Q: How does an antibody grip a sheet of strands where acidic and basic side chains alternate with small nonpolar patches? The target is the serine/threonine-protein kinase RsbW from Microbacteriaceae: MRSVTEFVSDLTSPPDTVDEVHSLLECMWEAEPLVSAGVRMRFETALIELATNVVQHADRGNGVAWTVRIASSETSLTAEIVDSNPSEGFTPSVRRSMPPDLAEEGRGLALVHLLVDSATFDATEHGGVWRIRLSRAMSAEG

The starting antibody Fv is: VH: QITLKESGPTLVKPTQTLTLTCTFSGFAQTSFLDGDSWIRQPPGKALEWLALIRNDGMPFNNPSLKSRLTVTKDTSKNQVVLTMTNMDPVDTATYYCARDFDWSEFDYWGQGTLVTVSS VL: DIQMTQSPSSLSTSVGDRVTITCRASQGISRLLAWYQQKPGKAPKLLIYEASSLQSGVASRFSGSGSGTDFTFTISSLQPEDVATYFCQQYVQYPSTFGQGTKLEIK

Modelled complex:
Amino acid sequence: MRSVTEFVSDLTSPPDTVDEVHSLLECMWEAEPLVSAGVRMRFETALIELATNVVQHADRGNGVAWTVRIASSETSLTAEIVDSNPSEGFTPSVRRSMPPDLAEEGRGLALVHLLVDSATFDATEHGGVWRIRLSRAMSAEG
Amino acid sequence: QITLKESGPTLVKPTQTLTLTCTFSGFAQTSFLDGDSWIRQPPGKALEWLALIRNDGMPFNNPSLKSRLTVTKDTSKNQVVLTMTNMDPVDTATYYCARDFDWSEFDYWGQGTLVTVSS
Amino acid sequence: DIQMTQSPSSLSTSVGDRVTITCRASQGISRLLAWYQQKPGKAPKLLIYEASSLQSGVASRFSGSGSGTDFTFTISSLQPEDVATYFCQQYVQYPSTFGQGTKLEIK
């Protein structure tokens, strides 16, 4: 049995912004004071990059409804973004290089892959699912 | 004590639809990341991950099997159901259900059930 | 899909010997790799997760190391009950994929 601390926000952009994700992360760190500053920084930077892409691409359409979930287990931090209108340029599990027609989003996605242990995108009947996972343990191999 | 057990037919004819049920007990589902996976192993071959359904009802299917797979969960009955259409002799395998947490390693497995597909 | 290639495919050695099995991923998987033991007619048993973390209740003679693409599984001193097939698994992305296995036997 695993002990898990989790928080969720259901968002609509506009008017919601990445500030809602920052607020969610603050709740996590209050609940998980033993997560090191380095791990926090990597996890936050990666999640904010993903959230920024969701919000920025909402302006190319009719807005987006999206959900952010974050969870902490004994061994790892996980975040998930589910949105109703996935971009064709966000397929990190299929490509790890920057797409030419989404260069700005591609740079952020490349950064996400550098910061976390896993970053994936899956198209589902519930929408596009962005997921990151980062080990809470320090890694000597790095 | 976490337990999982697969049930369903052991013999299926080609083109028929396979329906397998995993019954589980002994754990409280408290995270959206918790779920159950179906994994198969043809005789003498590597394991193949088939599908996942999470506690929040979100399913994920192995894209190599296209739309042949449907996975559903009935939390009130502690059951996960796999449906696989258009069975073929190459689908003969032992089918396992396993505890899934966040696309991770599988720490609890059912005993498996052998499904033979032949005419 | 990420291909997992194990070496050797089979191994026969003596009780007390050190056993080494390797697993290579077709692309980087960080440390998101698990090792399993499977005995005939039984489901796999998780031994190691995150490349090197020992699962609760697993004997300390089992260990793992590696990151990126190259991973090693070690039994420091082979015991009779360790006769089994051993598999690696990557779980960095869908679909999760497994090595073909290494059959371990005692001479």

A: All structures and binding changes here are computed predictions, not observations. Numbering is sequential along each chain. Binder residues are labelled heavy or light, and the others are the target's. Each variant is compared with the reference, the best design so far.

Q: Is this binder improved by heavy Thr30→Ile + heavy Phe101→Asn + light Arg31→Ser + light Tyr94→Asp? The phenylalanine rests against Arg2, Val4 and Ser73, and the tyrosine against Asp122. The other two only graze the target.

A: It appears not; predicted binding worsens sharply, with no reliable docking. Losing two aromatic contacts may be responsible.

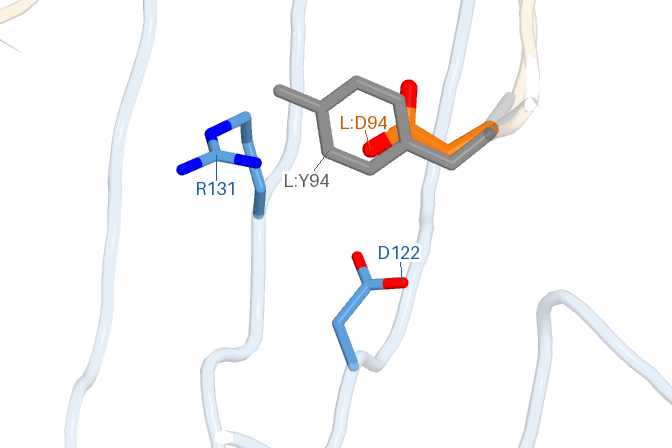
Light Tyr94→Asp overlaid on the reference pose near Asp122 and Arg131, with the old side chain gray, the new orange and target residues blue. The close-ups each come from a single predicted structure, whose polar contacts are dashed; the text goes by what most predictions agree on, which may be fewer bonds.

Q: What's the likely effect of heavy Arg54→Thr + heavy Met58→Leu? The arginine pairs with Glu80, close to Arg69 and Arg131, while the methionine lies against His126 and Val129.

A: Likely a large loss in binding. No dependable complex emerges, and this pair alone cannot show which mutation matters.

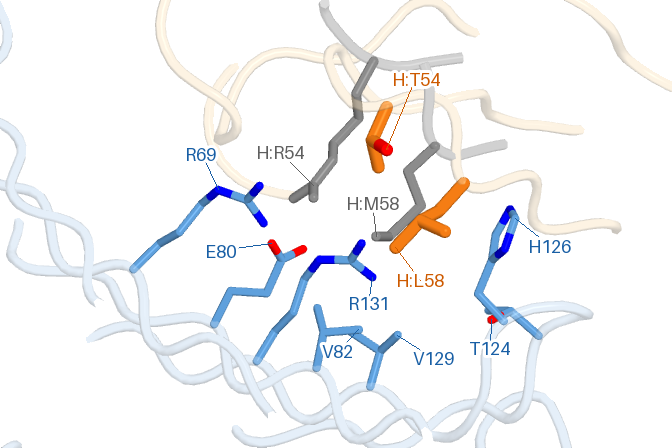
Heavy Arg54→Thr + heavy Met58→Leu near Glu80, His126 and Val129.

Q: Can heavy Asp56→Thr + light Ser30→Asn be regarded as beneficial? The aspartate pairs with Arg69 but sits near Glu80, and the serine hydrogen-bonds to Asp117.

A: Yes, predicted binding improves, and this becomes the reference. The threonine only brushes Arg69, while the asparagine hydrogen-bonds to Asp117's backbone. Relieving repulsion from Glu80 may outweigh the lost salt bridge.

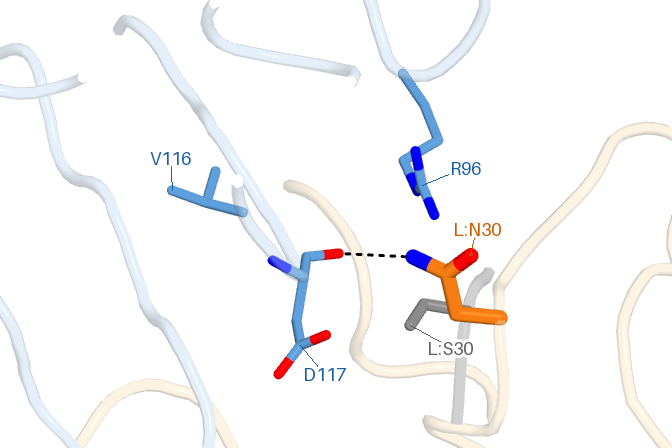
Light Ser30→Asn near Val116 and Asp117.

Q: What's the binding verdict on heavy Arg99→Ala, which removes a positive charge near Arg2?

A: Unfavorable: much weaker predicted binding, with no settled pose. The contacts don't explain this, though the arginine might support its own loop.

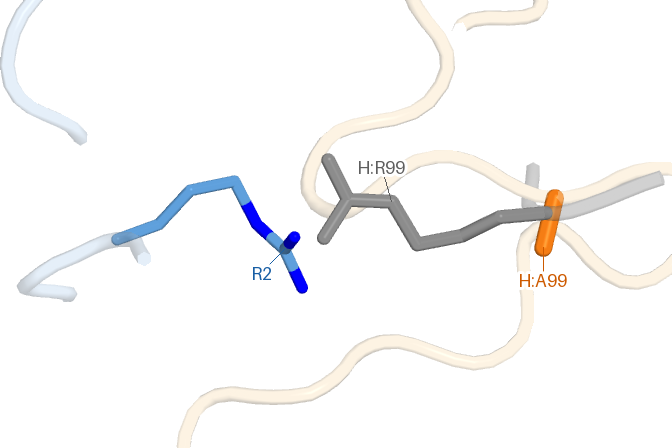
Heavy Arg99→Ala overlaid near Arg2.

Q: Does heavy Met58→Leu alone reduce the binder's hold? The methionine now touches Val82, Thr124, His126 and Val129.

A: No, the modelled hold becomes firmer, making this the reference. Leucine keeps His126 and Val129, perhaps fitting them with less flexibility. That points to heavy Arg54→Thr as the problem in the earlier pair.

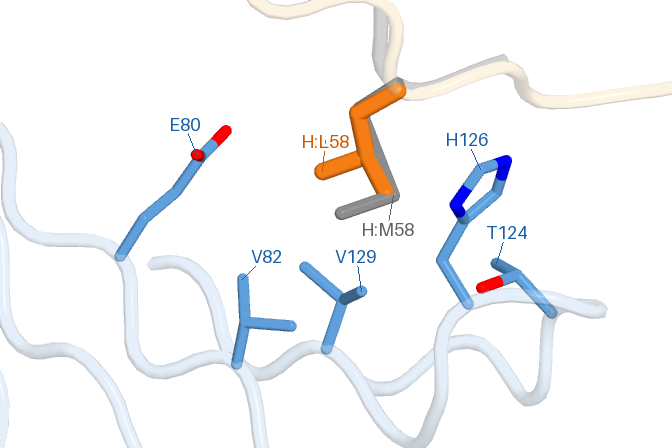
Heavy Met58→Leu near Val82, His126 and Val129.

Q: Does heavy Phe32→Tyr + heavy Pro59→Ser + heavy Arg99→Lys + heavy Tyr108→Leu reduce affinity? The phenylalanine nestles among Glu6, Arg69, Ile70, Ala71 and Glu80. The others neighbor His126, Arg2 and Met1, respectively.

A: Yes, predicted affinity falls steeply, and the placement is uncertain. An added hydroxyl may crowd the phenylalanine's niche, but any of the four could contribute.

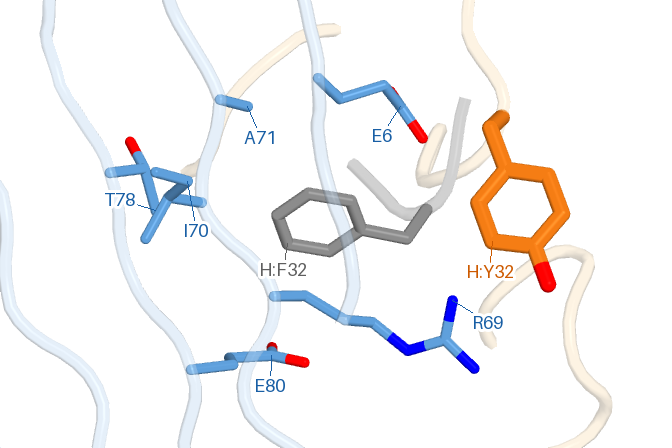
Heavy Phe32→Tyr overlaid near Glu6, Arg69 and Glu80.

Q: Is the binder improved by heavy Asp102→Met + heavy Asp107→Leu + light Leu32→Phe + light Glu50→Gln? Heavy Asp102 bonds to Thr78, Arg131 and Arg133, and heavy Asp107 to Arg2. The leucine meets Asp117, and the glutamate skims Thr75 and Ser76.

A: It appears not; computed binding is far worse, without a credible pose. Removing acids that face arginines is a plausible cause.

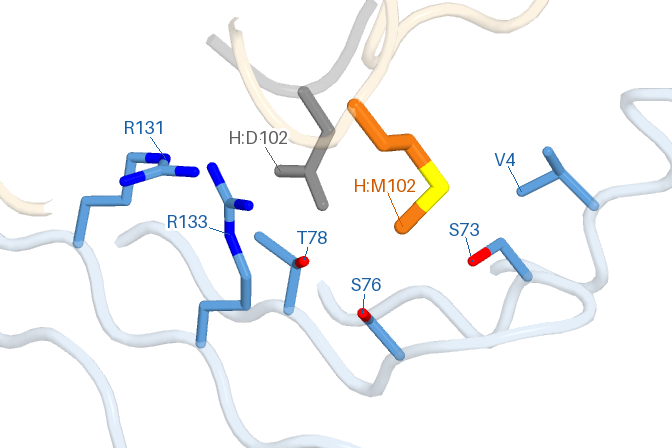
Heavy Asp102→Met overlaid near Thr78, Arg131 and Arg133.

Q: What's the likely effect of heavy Ser31→Ile + light Glu50→Phe? The serine touches Val4 and hydrogen-bonds to Glu6, while the glutamate just reaches Thr75 and Ser76.

A: Likely a major loss in binding, with no clear docking. Both replacements are bulky and nonpolar, which may suit these polar neighbors poorly.

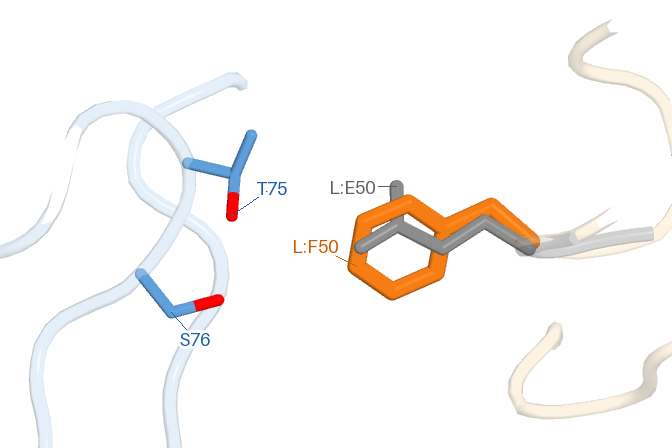
Light Glu50→Phe overlaid near Thr75 and Ser76.

Q: Can heavy Arg54→Lys + heavy Pro59→Lys + heavy Trp103→Tyr + light Val92→Tyr be considered beneficial? The old residues contact Glu80, His126, Arg131 and Ser118, respectively.

A: Yes, binding is predicted to strengthen, and all four enter the reference. Heavy Lys59 pairs with Glu125, while heavy Tyr103 lies against Thr78 and Arg131 and hydrogen-bonds to Glu80. Light Tyr92 touches Ser118 without the former backbone bond, and heavy Lys54 has no consistent partner. The new polar links may explain the gain, though none is isolated.

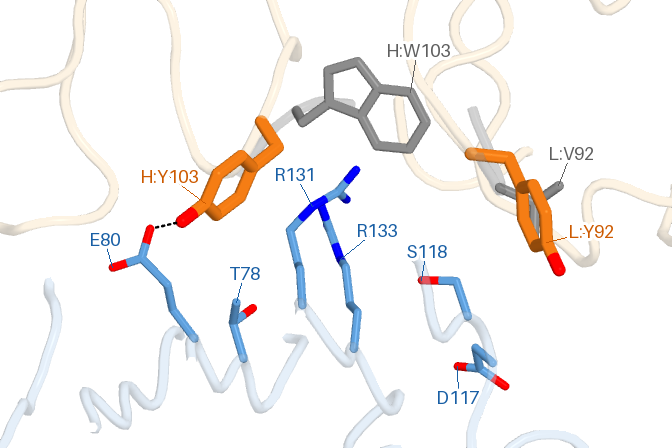
Heavy Trp103→Tyr + light Val92→Tyr near Glu80, Ser118 and Arg131.

Q: What's the verdict on heavy Ala28→Tyr + heavy Phe32→Tyr? The alanine grazes Met1, and the phenylalanine fills its niche, its backbone bonded to Glu6.

A: Unfavorable: far weaker modelled binding and no trustworthy pose. Suspicion falls again on the hydroxyl at heavy 32, although the other tyrosine could also interfere.

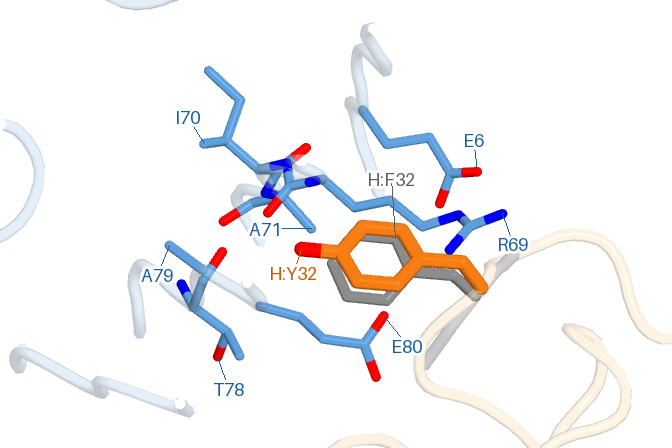
Heavy Phe32→Tyr overlaid near Glu6, Ile70 and Ala71.

Q: Does light Glu50→Tyr loosen the hold? The glutamate now hydrogen-bonds to Thr75 and Ser76 and pairs with Arg133.

A: No, the predicted hold is about the same, so the reference stays. Tyrosine hydrogen-bonds to Asp117 and touches Ser135, while heavy Lys59 loses Glu125. Gains and losses apparently cancel.

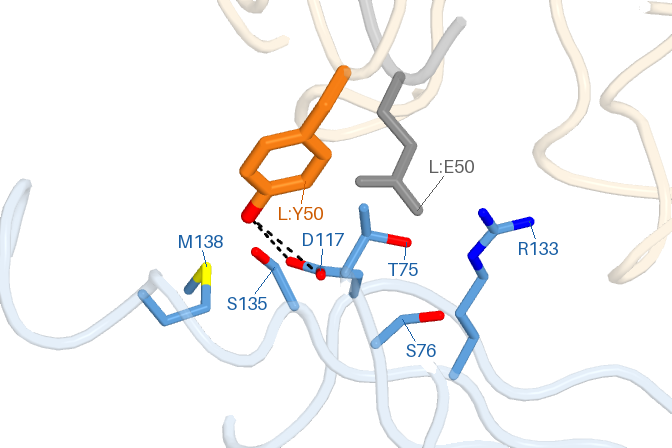
Light Glu50→Tyr near Asp117, Arg133 and Ser135.

Q: Does heavy Phe32→Glu + heavy Asp107→Glu reduce affinity? The ring contacts Glu6 and Glu80, among others, and the aspartate pairs with Arg2.

A: Yes, computed affinity drops greatly, leaving the pose unresolved. An acid between two glutamates seems the likelier cause, though lengthening the aspartate may also matter.

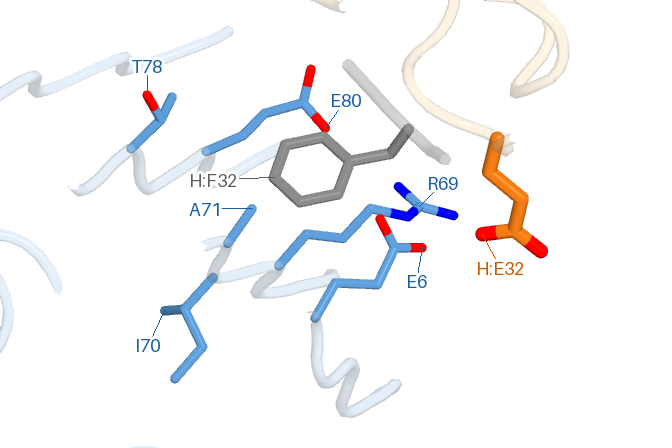
Heavy Phe32→Glu overlaid near Glu6, Arg69 and Glu80.

Q: Is the binder improved by heavy Thr56→Asp + light Tyr92→Glu? These currently rest on Arg69 and Ser118, respectively.

A: It appears not; predicted binding worsens greatly, although the aspartate regains its bridge to Arg69 and the glutamate hydrogen-bonds to Ser118. Repulsion from Glu80 returns, and heavy Leu33 loses Val4 and Thr78. Those costs may exceed the value of the added bonds.

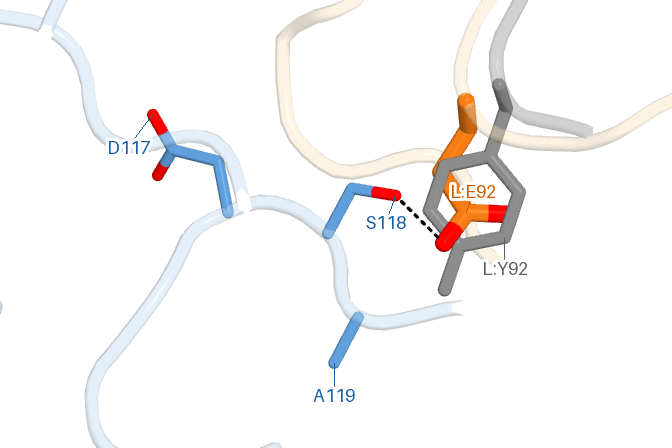
Light Tyr92→Glu near Asp117 and Ser118.

Q: What's the likely effect of heavy Thr56→Glu + heavy Phe101→Gln + heavy Asp102→Asn + light Tyr94→His? The threonine touches Arg69, the phenylalanine Arg2 and Val4, and the aspartate Thr78 and Arg133. The tyrosine brushes Asp122.

A: Likely a severe loss in binding, with no convincing complex. Giving up both a ring and a salt bridge could account for it.

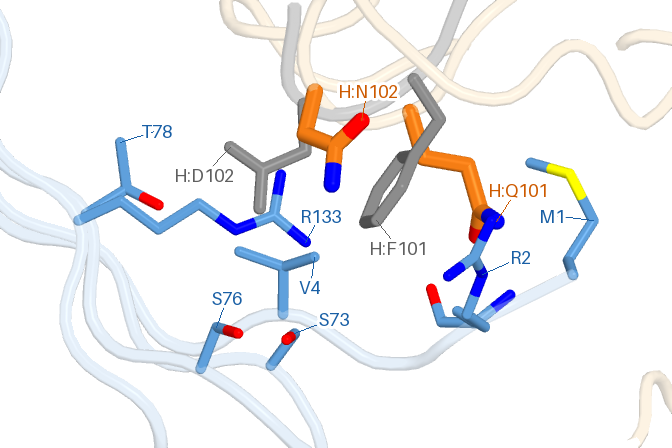
Heavy Phe101→Gln + heavy Asp102→Asn overlaid near Arg2, Val4 and Arg133.

Q: Can heavy Phe32→Arg be regarded as beneficial, given the ring's contacts with Glu6 and Glu80?

A: No, it is predicted to be highly detrimental, and docking is unreliable. Together with the tyrosine and glutamate variants, this suggests the niche prefers a nonpolar ring despite its charged neighbors.

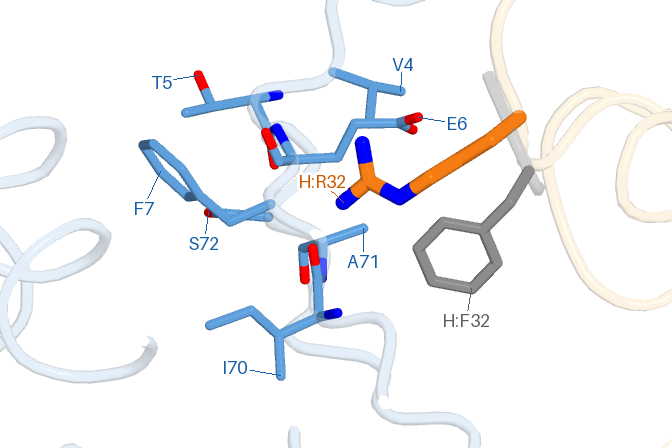
Heavy Phe32→Arg overlaid near Glu6, Ile70 and Ala71.

Q: What's the verdict on light Glu50→Arg, replacing the partner of Thr75, Ser76 and Arg133?

A: Unfavorable: much weaker expected binding, with no defined pose. Since tyrosine is tolerated, repulsion from Arg133 is a likelier explanation than simply losing the acid.

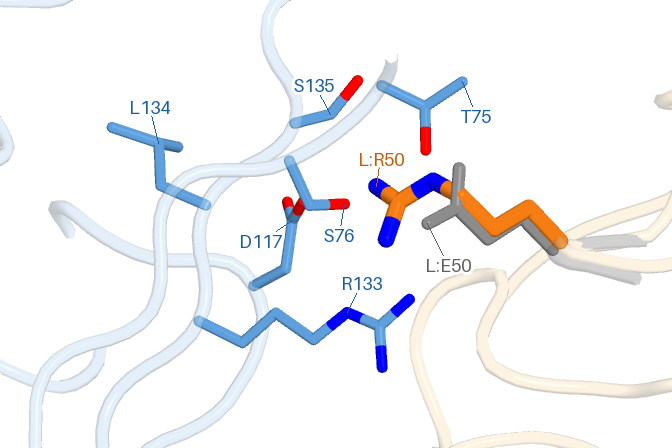
Light Glu50→Arg overlaid near Thr75, Ser76 and Arg133.

Q: Does heavy Asp102→Thr reduce the hold? The aspartate hydrogen-bonds to Thr78 and forms a salt bridge with Arg133.

A: Yes, the modelled hold is greatly reduced, and no firm placement remains. The negative charge probably matters, consistent with the methionine and asparagine variants.

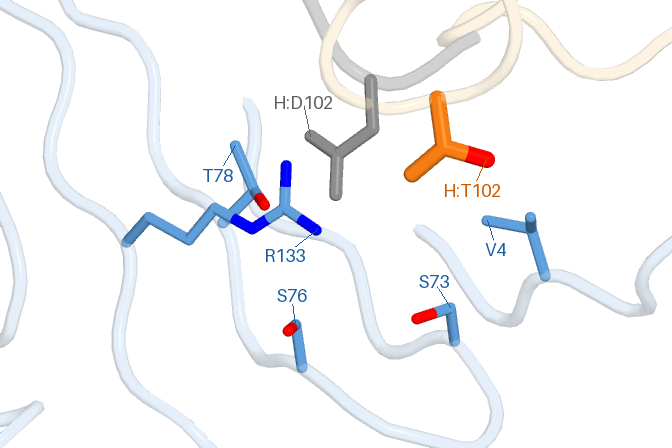
Heavy Asp102→Thr overlaid near Thr78 and Arg133.

Q: Which design comes out best overall?

A: The one carrying heavy Arg54→Lys + heavy Asp56→Thr + heavy Met58→Leu + heavy Pro59→Lys + heavy Trp103→Tyr + light Ser30→Asn + light Val92→Tyr. It is predicted to bind far better than the start, with a confidently modelled interface: VH: QITLKESGPTLVKPTQTLTLTCTFSGFAQTSFLDGDSWIRQPPGKALEWLALIKNTGLKFNNPSLKSRLTVTKDTSKNQVVLTMTNMDPVDTATYYCARDFDYSEFDYWGQGTLVTVSS VL: DIQMTQSPSSLSTSVGDRVTITCRASQGINRLLAWYQQKPGKAPKLLIYEASSLQSGVASRFSGSGSGTDFTFTISSLQPEDVATYFCQQYYQYPSTFGQGTKLEIK

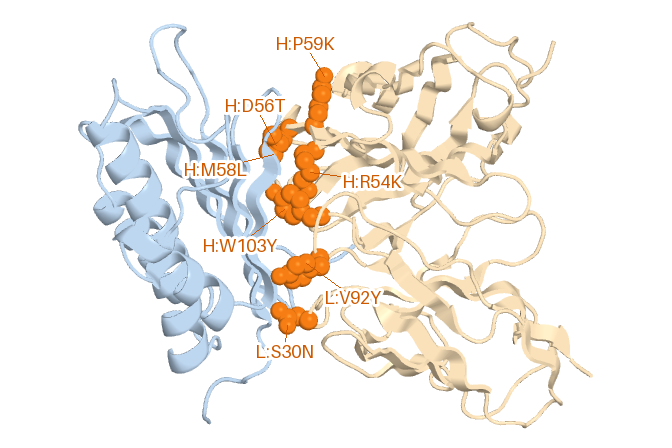
The whole complex, with the target pale blue, the binder pale orange and mutated side chains as orange spheres.

Q: What does this target want from a binder?

A: The predictions most clearly favor phenylalanine at heavy 32 against Ile70 and Ala71, aspartate at heavy 102 beside Arg133, and leucine at heavy 58 on His126 and Val129. They also favor keeping heavy Arg99, for reasons the contacts leave open.

Grouped mutations more tentatively support aromatics at heavy 101 and 103, long basic side chains at heavy 54 and 59, a neutral residue at heavy 56, and aspartate at heavy 107 facing Arg2. The predictions disfavor charge at heavy 32, a neutral replacement at heavy 102, and positive charge at light 50.